# Matching a Mixed Surface: A Minibinder on a Receiver Domain

A helix that shows a tryptophan and an isoleucine next to an aspartate and an arginine sets a binder two tasks at once. The greasy side chains want greasy partners, while the charged ones want opposite charges, and a residue suited to one may be wrong for its neighbor. The target here was a response regulator receiver domain-containing protein from Rhodobacterales; such domains typically switch state when a conserved aspartate is phosphorylated.

Target sequence: MKALIVEDDPHLSFTWKETLEDTGFECFCVSSTKEATACALRARYDLYVLDLFVEDGNTVSLSDWIAIRHPGASILMVTGSGMFAQGDHTQVASGVSWLLRKPINVSDLAAVAEYLAGRSGREVSQHPA

Starting binder, a 63-residue minibinder: MISREELKKDIARLLRVIDEAIERIVKAAYEKDDGKLEEYFEFYYIIISDMIEIIIEKLEENQ

Predicted structure:
Amino acid sequence: MKALIVEDDPHLSFTWKETLEDTGFECFCVSSTKEATACALRARYDLYVLDLFVEDGNTVSLSDWIAIRHPGASILMVTGSGMFAQGDHTQVASGVSWLLRKPINVSDLAAVAEYLAGRSGREVSQHPA
Amino acid sequence: MISREELKKDIARLLRVIDEAIERIVKAAYEKDDGKLEEYFEFYYIIISDMIEIIIEKLEENQ
């Protein structure tokens, strides 16, 4: 499974990448919405990990676009803002699958990523009776 | 095939993106920041055009 991480703090980006790779993702990191757009136009990712604020603005519009372009993908948004309840993705945008608040516990990141990967249907190739 | 509820969600997403684009472009134009103005036109043109095209394709599948 592939994940795109959008985070301009290199320490966070590295920590998240290592955490998700240990979970079994092939991870790609970019630091801006512009770079993320180019990547999402060229390839399909199963998980998008979006810091709400990056160097060229916020990722809300990016998340709205990803939800339309890649409707089967999971979007995990990360925020330092106290305005949003943790886990309540509906407070940010209807396409966001899960919301985490900084500082992130790496165990929680791994657990949410595995949960979202399971919900993406990659385990659902069963034939019903 | 797209339901009426899914279409409403996609239109709401498109409108939010358009609102943000207008706000940023107007601000960059007012501040005479030509670099940001060009960046914003390029970015929003790409994603808004793509969103519109996909919505149209979904509607055509309902025909």
């Amino acid at each position: 499974m592939k994940a795109l991480i959008v985070e301009d703090d290199p320490h966070l980006s590295f920590t998240w990448k290592e955490t998700l790779e240990d979970t079994g993702f092939e991870c790609f990191c970019v630091s801006s919405t512009k770079e993320a757009t180019a990547c999402a136009l060229r390839a399909r990712y199963d998980l998008y990990v979006l810091d709400l604020f990056v160097e060229d603005g916020n990722t809300v519009s990016l998340s709205d676009w990803i939800a339309i372009r890649h409707p089967g993908a999971s979007i995990l948004m990360v925020t330092g803002s106290g305005m949003f309840a943790q886990g309540d993705h509906t407070q940010v945008a209807s396409g966001v699958s899960w919301l985490l608040r900084k500082p992130i516990n790496v165990s929680d990141l791994a657990a949410v990523a595995e949960y979202l990967a399971g919900r993406s249907g990659r385990e659902v190739s069963q034939h019903p009776a | 095939m797209i339901s009426r509820e899914e279409l409403k969600k996609d239109i709401a997403r498109l409108l939010r993106v358009i609102d943000e684009a207008i706000e940023r472009i107007v601000k960059a134009a007012y501040e005479k920041d030509d670099g940001k103005l060009e960046e914003y036109f390029e970015f929003y043109y790409i994603i808004i055009s793509d969103m519109i095209e996909i919505i149209i394709e979904k509607l055509e599948e309902n025909q």

The structures and the binding outcomes alike came from computation, not from the bench, so whether any of these designs truly binds is unknown.

On the target, the central helix offered Ser61, Asp64, Trp65, Ala67, Ile68 and Arg69. A neighboring helix added Thr33, Lys34 and Thr37, and loops brought Asn58 and Ser94 nearby. The binder met this surface with two helices. From helix 1, Arg16 formed a salt bridge with target Asp64; from helix 2, Asp50 did the same with target Arg69, and Met51 and Ile54 lay against Ile68. Each step below changed the current lead, and a variant replaced that lead only if it was predicted to be better.

## The greasy patch at Ile68 and its charged rim

The first step was Ile55→Lys, on binder helix 2. Ile55 made only glancing contact with target Ile68. What was predicted to happen to binding was that it went down, by a large margin, and the lead was kept. The model gave no trustworthy placement for Lys55. A likely reason is that a charged lysine suits the neighborhood of a greasy isoleucine poorly.

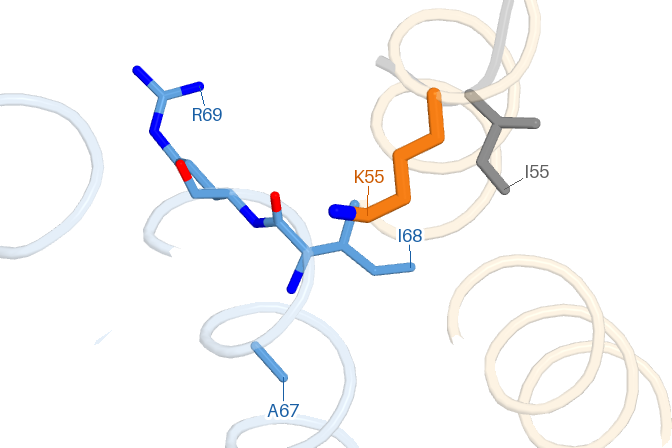
Ile55→Lys, laid onto the earlier design's pose, with the old side chain gray, the new one orange, and target Ala67, Ile68 and Arg69 blue. These views use one predicted model apiece and draw its polar contacts as dashes; the text follows the consensus of the predictions, so the two can differ.

The next step paired Arg13→Asn on helix 1 with Glu42→Arg on helix 2. Arg13 had rested against target Asp64, Ala67 and Ile68, while Glu42 had formed a salt bridge with target Lys34. Predicted affinity for the target was much worse, so neither mutation was kept. Asn13 still touched Asp64 and gained a hydrogen bond to Ser94, but lost Ala67 and Ile68. Arg42 now sat near Lys34, and repulsion between these like charges may have contributed, though the two mutations were not separated.

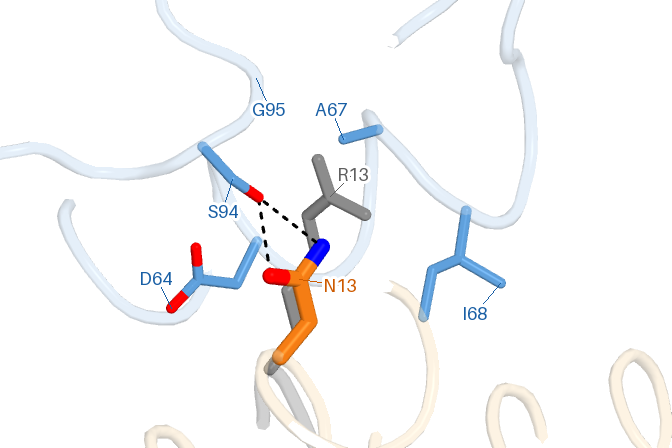
Arg13→Asn beside target Asp64, Ala67, Ile68, Ser94 and Gly95.

Step three combined Val17→His on helix 1 with Glu42→Gly on helix 2. Val17 had packed against target Ser61, and Glu42 again had its salt bridge with Lys34 to lose. The complex between the target and this variant was predicted to bind far less tightly than the current lead, which stayed unchanged. Neither new residue could be placed reliably. Glycine has no side chain with which to pair with Lys34, which may be part of the cause, but the share of each mutation is unknown.

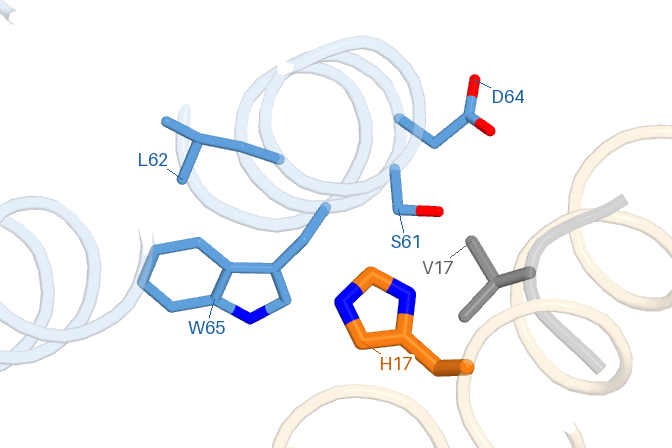
Val17→His near target Ser61, Leu62, Asp64 and Trp65.

## Helix 2, from Ser61 to Trp65 and beyond

Step four was Tyr40→His, on helix 2 at a position with no lasting contact to the target. Binding was predicted to go up, and His40 was carried forward into the lead. The histidine made no lasting contact with the target either, so the contacts do not explain the gain.

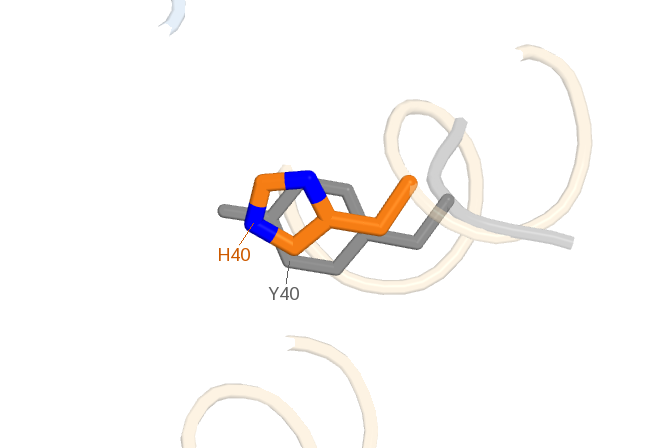
Tyr40→His, with no target residue close enough to be drawn.

Step five changed two neighbors on helix 2, Ile47→Lys and Met51→Ser. Ile47 had packed on target Ser61 and Trp65, and Met51 on Trp65 and Ile68. Predicted affinity for the target worsened greatly, and both mutations were dropped. The new side chains had no dependable position in the model. Both swaps put a polar group where a greasy one had faced Trp65, a plausible reason for the loss, although the pair was judged only together.

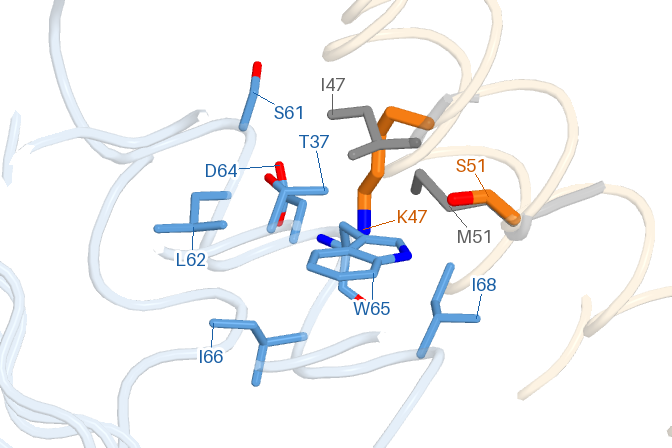
Ile47→Lys and Met51→Ser, laid onto the earlier design's pose, with target Thr37, Ser61, Leu62, Asp64, Trp65, Ile66 and Ile68.

Step six left the interface, with Ser3→Thr in the N-terminal loop and Glu38→Ala on helix 2. Neither original residue held a lasting contact with the target. The complex with this double variant was nonetheless predicted to bind far less tightly than the current lead, and it was set aside. Neither replacement was placed with confidence, and the contacts offer no explanation.

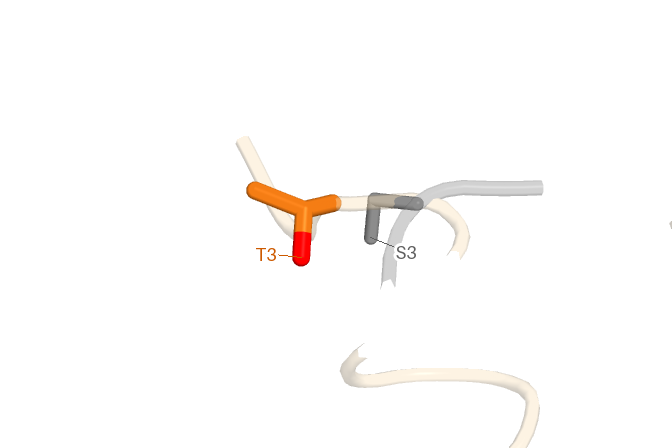
Ser3→Thr, laid onto the earlier design's pose, with no target residue close enough to be drawn.

Step seven was Tyr44→Asp on helix 2, where the tyrosine just brushed target Ser61. Binding was predicted to go down, though not drastically, and Tyr44 stayed. Asp44 kept no lasting contact with the target. The loss of the large aromatic ring beside Ser61 may account for some of this, but the original contact was slight.

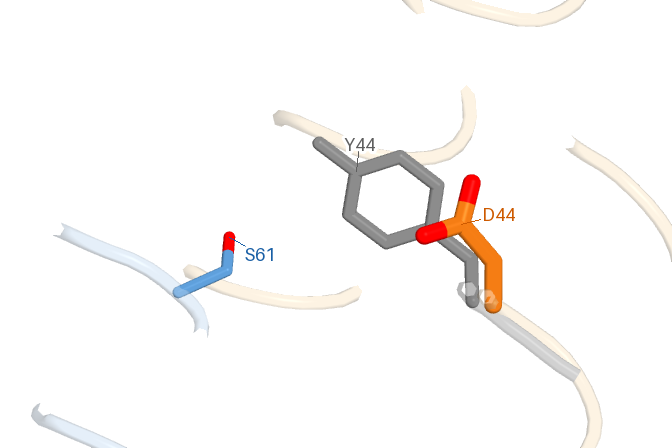
Tyr44→Asp near target Ser61.

## The start of the chain and the length of helix 1

Step eight joined Met1→Gly, at the very start of the chain, with Asp10→Asn on helix 1. Met1 had no lasting contact with the target; Asp10 packed against target Ile68. Predicted affinity for the target improved, and both mutations entered the lead. Asn10 still packed on Ile68. An uncharged side chain may sit more easily than an aspartate against a greasy isoleucine, but Met1→Gly came along with it, so the credit cannot be assigned.

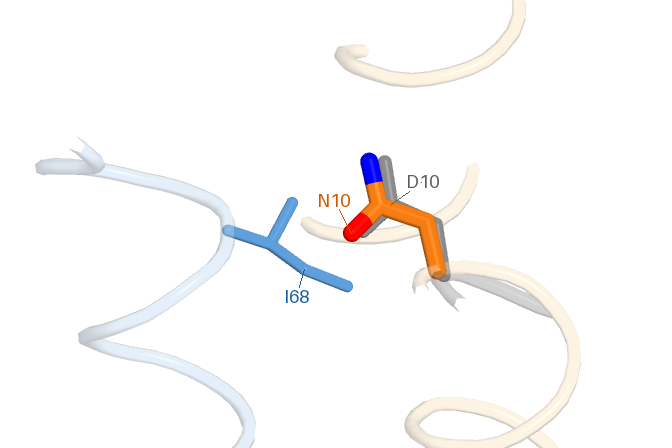
Asp10→Asn beside target Ile68.

Step nine was Asp19→Lys, also on helix 1, at a position without lasting target contact. The variant was predicted to bind far less tightly than the current lead, which was retained. Lys19 had no reliable placement. The mutation reversed a charge, but nothing in the contacts shows why that should matter so much.

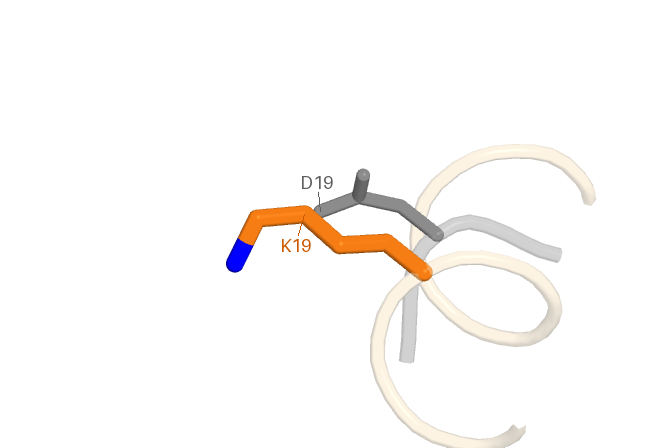
Asp19→Lys, with no target residue close enough to be drawn.

## Met51 over Trp65 and Ile68

Step ten returned to helix 2 with Met51→Val, this time alone. In the current lead, Met51 packed on target Asp64, Trp65 and Ile68. Binding was predicted to go down sharply, and the methionine was kept. Val51 still met Trp65 and Ile68 but no longer Asp64. Elsewhere, binder Val17 also lost Asp64, while Arg13 gained a hydrogen bond to Ser94. Valine is greasy but shorter, so it probably filled the space less well.

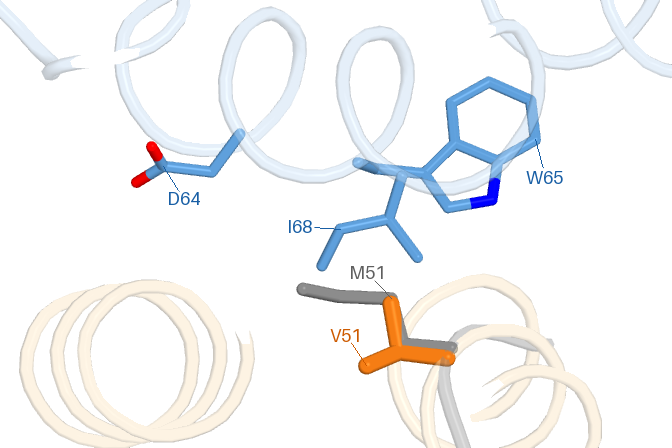
Met51→Val near target Asp64, Trp65 and Ile68.

## Ser61, the Thr33 helix and the Asn58 loop

Step eleven paired Glu20→Asp on helix 1 with Phe43→Arg on helix 2. Glu20 had hydrogen-bonded to target Asn58 and Ser61, and Phe43 had packed on Ser61. Predicted affinity for the target worsened, and the lead did not change. Asp20 kept Ser61 but lost Asn58. Arg43 left Ser61, hydrogen-bonded to Thr33 and lay along Lys34 and Thr37. Binder Arg24, Glu39 and Ile46 picked up new contacts, while Val17 lost Asp64 and Ile47 lost Ser61. Placing arginine beside the like-charged Lys34 may have hurt, but the two mutations remain entangled.

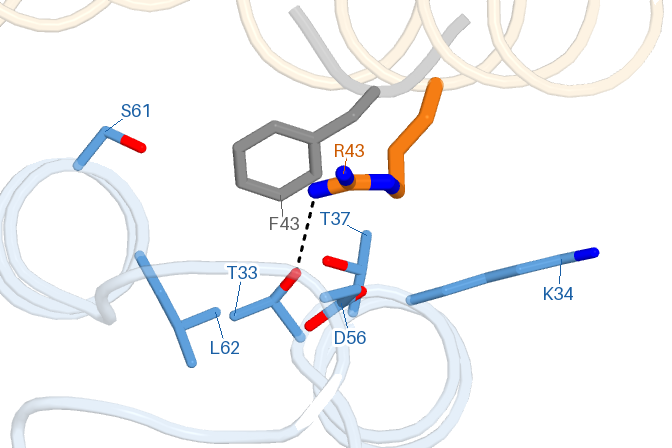
Phe43→Arg with target Thr33, Lys34, Thr37, Asp56, Ser61 and Leu62.

Step twelve tried Phe43→Leu with Ile54→Met, both on helix 2. Phe43 again started on target Ser61, and Ile54 on Ile68 and Arg69. The complex with this variant was predicted to bind less tightly than the current lead, so neither mutation was adopted. Met54 kept both of its partners, whereas Leu43 moved to Thr37. Val17 and Ile47 lost the same contacts as in the previous step, and Glu39 came near the like-charged Asp56. The smaller, non-aromatic leucine may simply have been unable to cover Ser61.

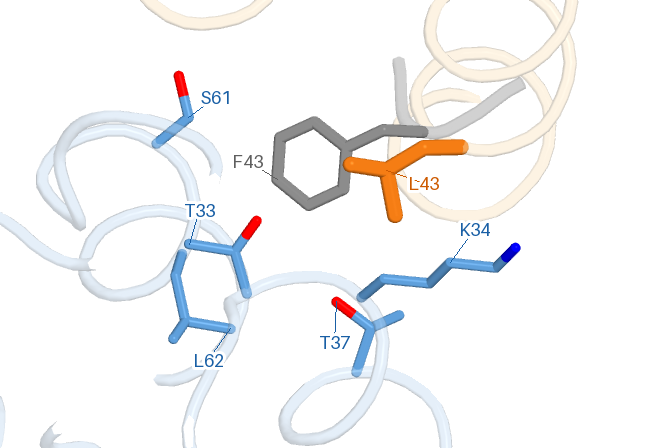
Phe43→Leu with target Thr33, Lys34, Thr37, Ser61 and Leu62.

Step thirteen was Glu20→Asn alone, at the helix 1 position that hydrogen-bonded to target Asn58 and Ser61. Binding was predicted to stay put, and the lead kept Glu20. Asn20 held its hydrogen bond to Ser61 but gave up Asn58, while Tyr44 now packed on Ser61. Asparagine is still polar, which probably let it keep the Ser61 bond.

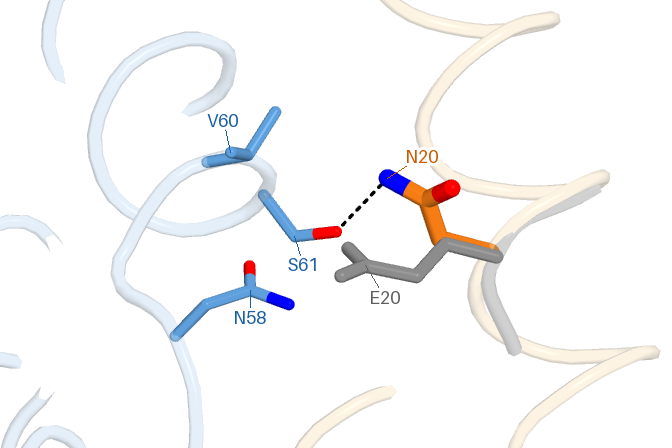
Glu20→Asn near target Asn58, Val60 and Ser61.

Step fourteen combined Ser3→Thr in the N-terminal loop with Lys36→Arg on helix 2, neither position having a lasting target contact. Predicted affinity for the target was maintained, and the lead stood. Thr3 still touched nothing lastingly, and Arg36 only grazed Asp56. Both swaps preserved the character of the side chain, which fits the lack of change. The result also hints that Glu38→Ala, rather than Ser3→Thr, did the damage in step six, though the lead had changed since then.

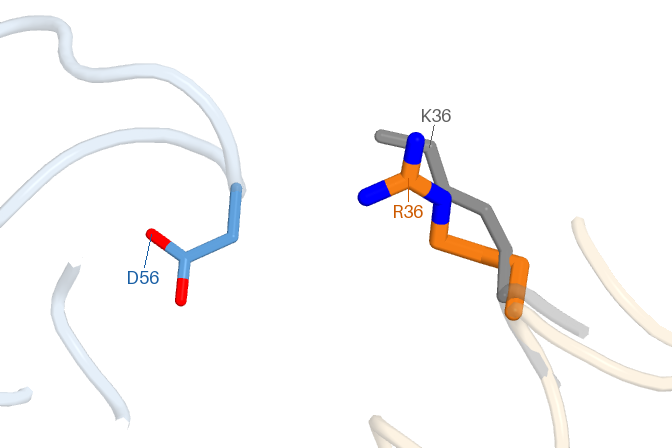
Lys36→Arg near target Asp56.

## Helix 1 across Asp64, and the loop beside it

Step fifteen changed two helix 1 residues, Arg13→Trp and Val17→Asn. Arg13 had packed on target Asp64, Ala67 and Ile68, and Val17 on Ser61 and Asp64. The complex with this pair was predicted to bind far less tightly than the current lead, which was retained. Yet Trp13 kept all three partners, added Gly95 and hydrogen-bonded to Ser94, while Asn17 hydrogen-bonded to Ser61 and Asp64. Tyr44 gained a hydrogen bond to Ser61 as Glu20 lost its own. Losing a positive charge beside Asp64 is one possible cost; plainly, new contacts did not guarantee a better prediction.

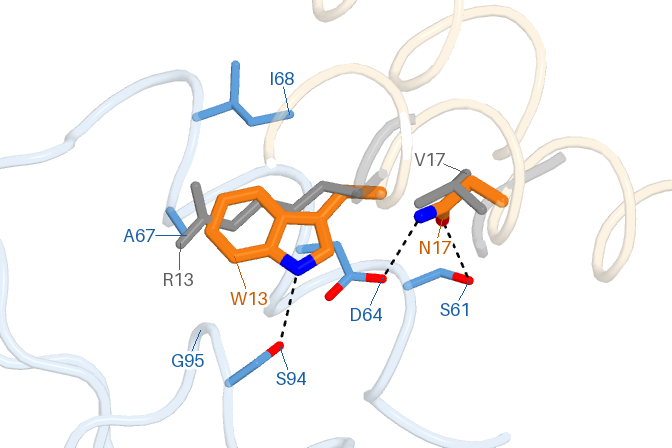
Arg13→Trp and Val17→Asn with target Ser61, Asp64, Ala67, Ile68, Ser94 and Gly95.

Step sixteen repeated Glu20→Asn and added Arg24→Ala, also on helix 1. Glu20 had its hydrogen bonds to target Asn58 and Ser61; Arg24 only skimmed Gly57 and Asn58. Binding was predicted to stay put, and neither mutation was carried forward. Asn20 again kept Ser61 alone, Ala24 made no lasting contact, and Phe43 and Tyr44 gained contacts with Leu62 and Ser61. Little was lost with Arg24, presumably because it had touched so little.

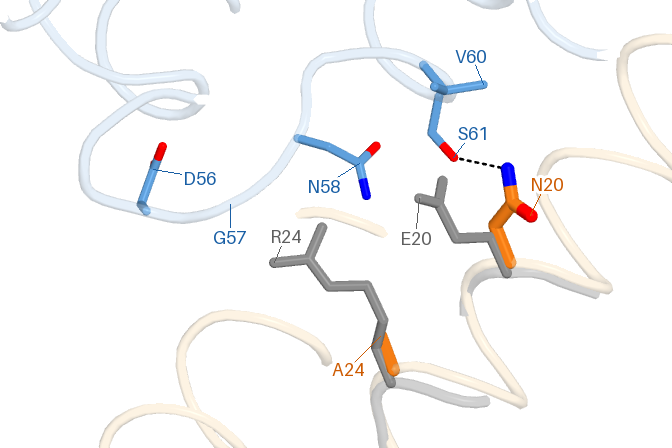
Glu20→Asn and Arg24→Ala near target Asp56, Gly57, Asn58, Val60 and Ser61.

The overall best was therefore the lead set at step eight, carrying Met1→Gly, Asp10→Asn and Tyr40→His, and predicted to bind better than the starting design.

Best design: GISREELKKNIARLLRVIDEAIERIVKAAYEKDDGKLEEHFEFYYIIISDMIEIIIEKLEENQ

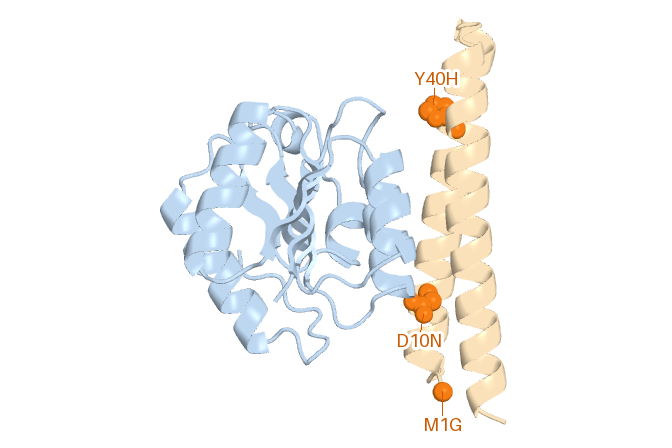
The whole complex, with the target pale blue, the binder pale orange, and the side chains that differ from the start shown as orange spheres.

## What this target wants from a binder

The predictions favor a greasy helix 2 face over Trp65 and Ile68. Met51 is the clearest case: even valine, tested alone, was much worse. Ile47 and Ile54 appear to support it, though neither was tested alone. Lysine at position 55 is best avoided. Phenylalanine at 43 looks preferable to arginine or leucine, and tyrosine at 44 to aspartate.

On helix 1, the predictions favor keeping Arg13 near Asp64 and a small, greasy Val17 near Ser61, but every test of either included a second mutation. Arg16 and Asp50, whose salt bridges reach Asp64 and Arg69, were never varied; their opposite charges make sense to keep. Position 20 tolerated asparagine, so losing the Asn58 bond seems affordable. The evidence for Glu42 opposite Lys34 is weaker, since its replacements always came with others and the best design showed no lasting contact there.

Finally, distance from the target did not make a position safe to change. Tyr40→His helped and Asp19→Lys hurt badly in the predictions, and the contacts explain neither.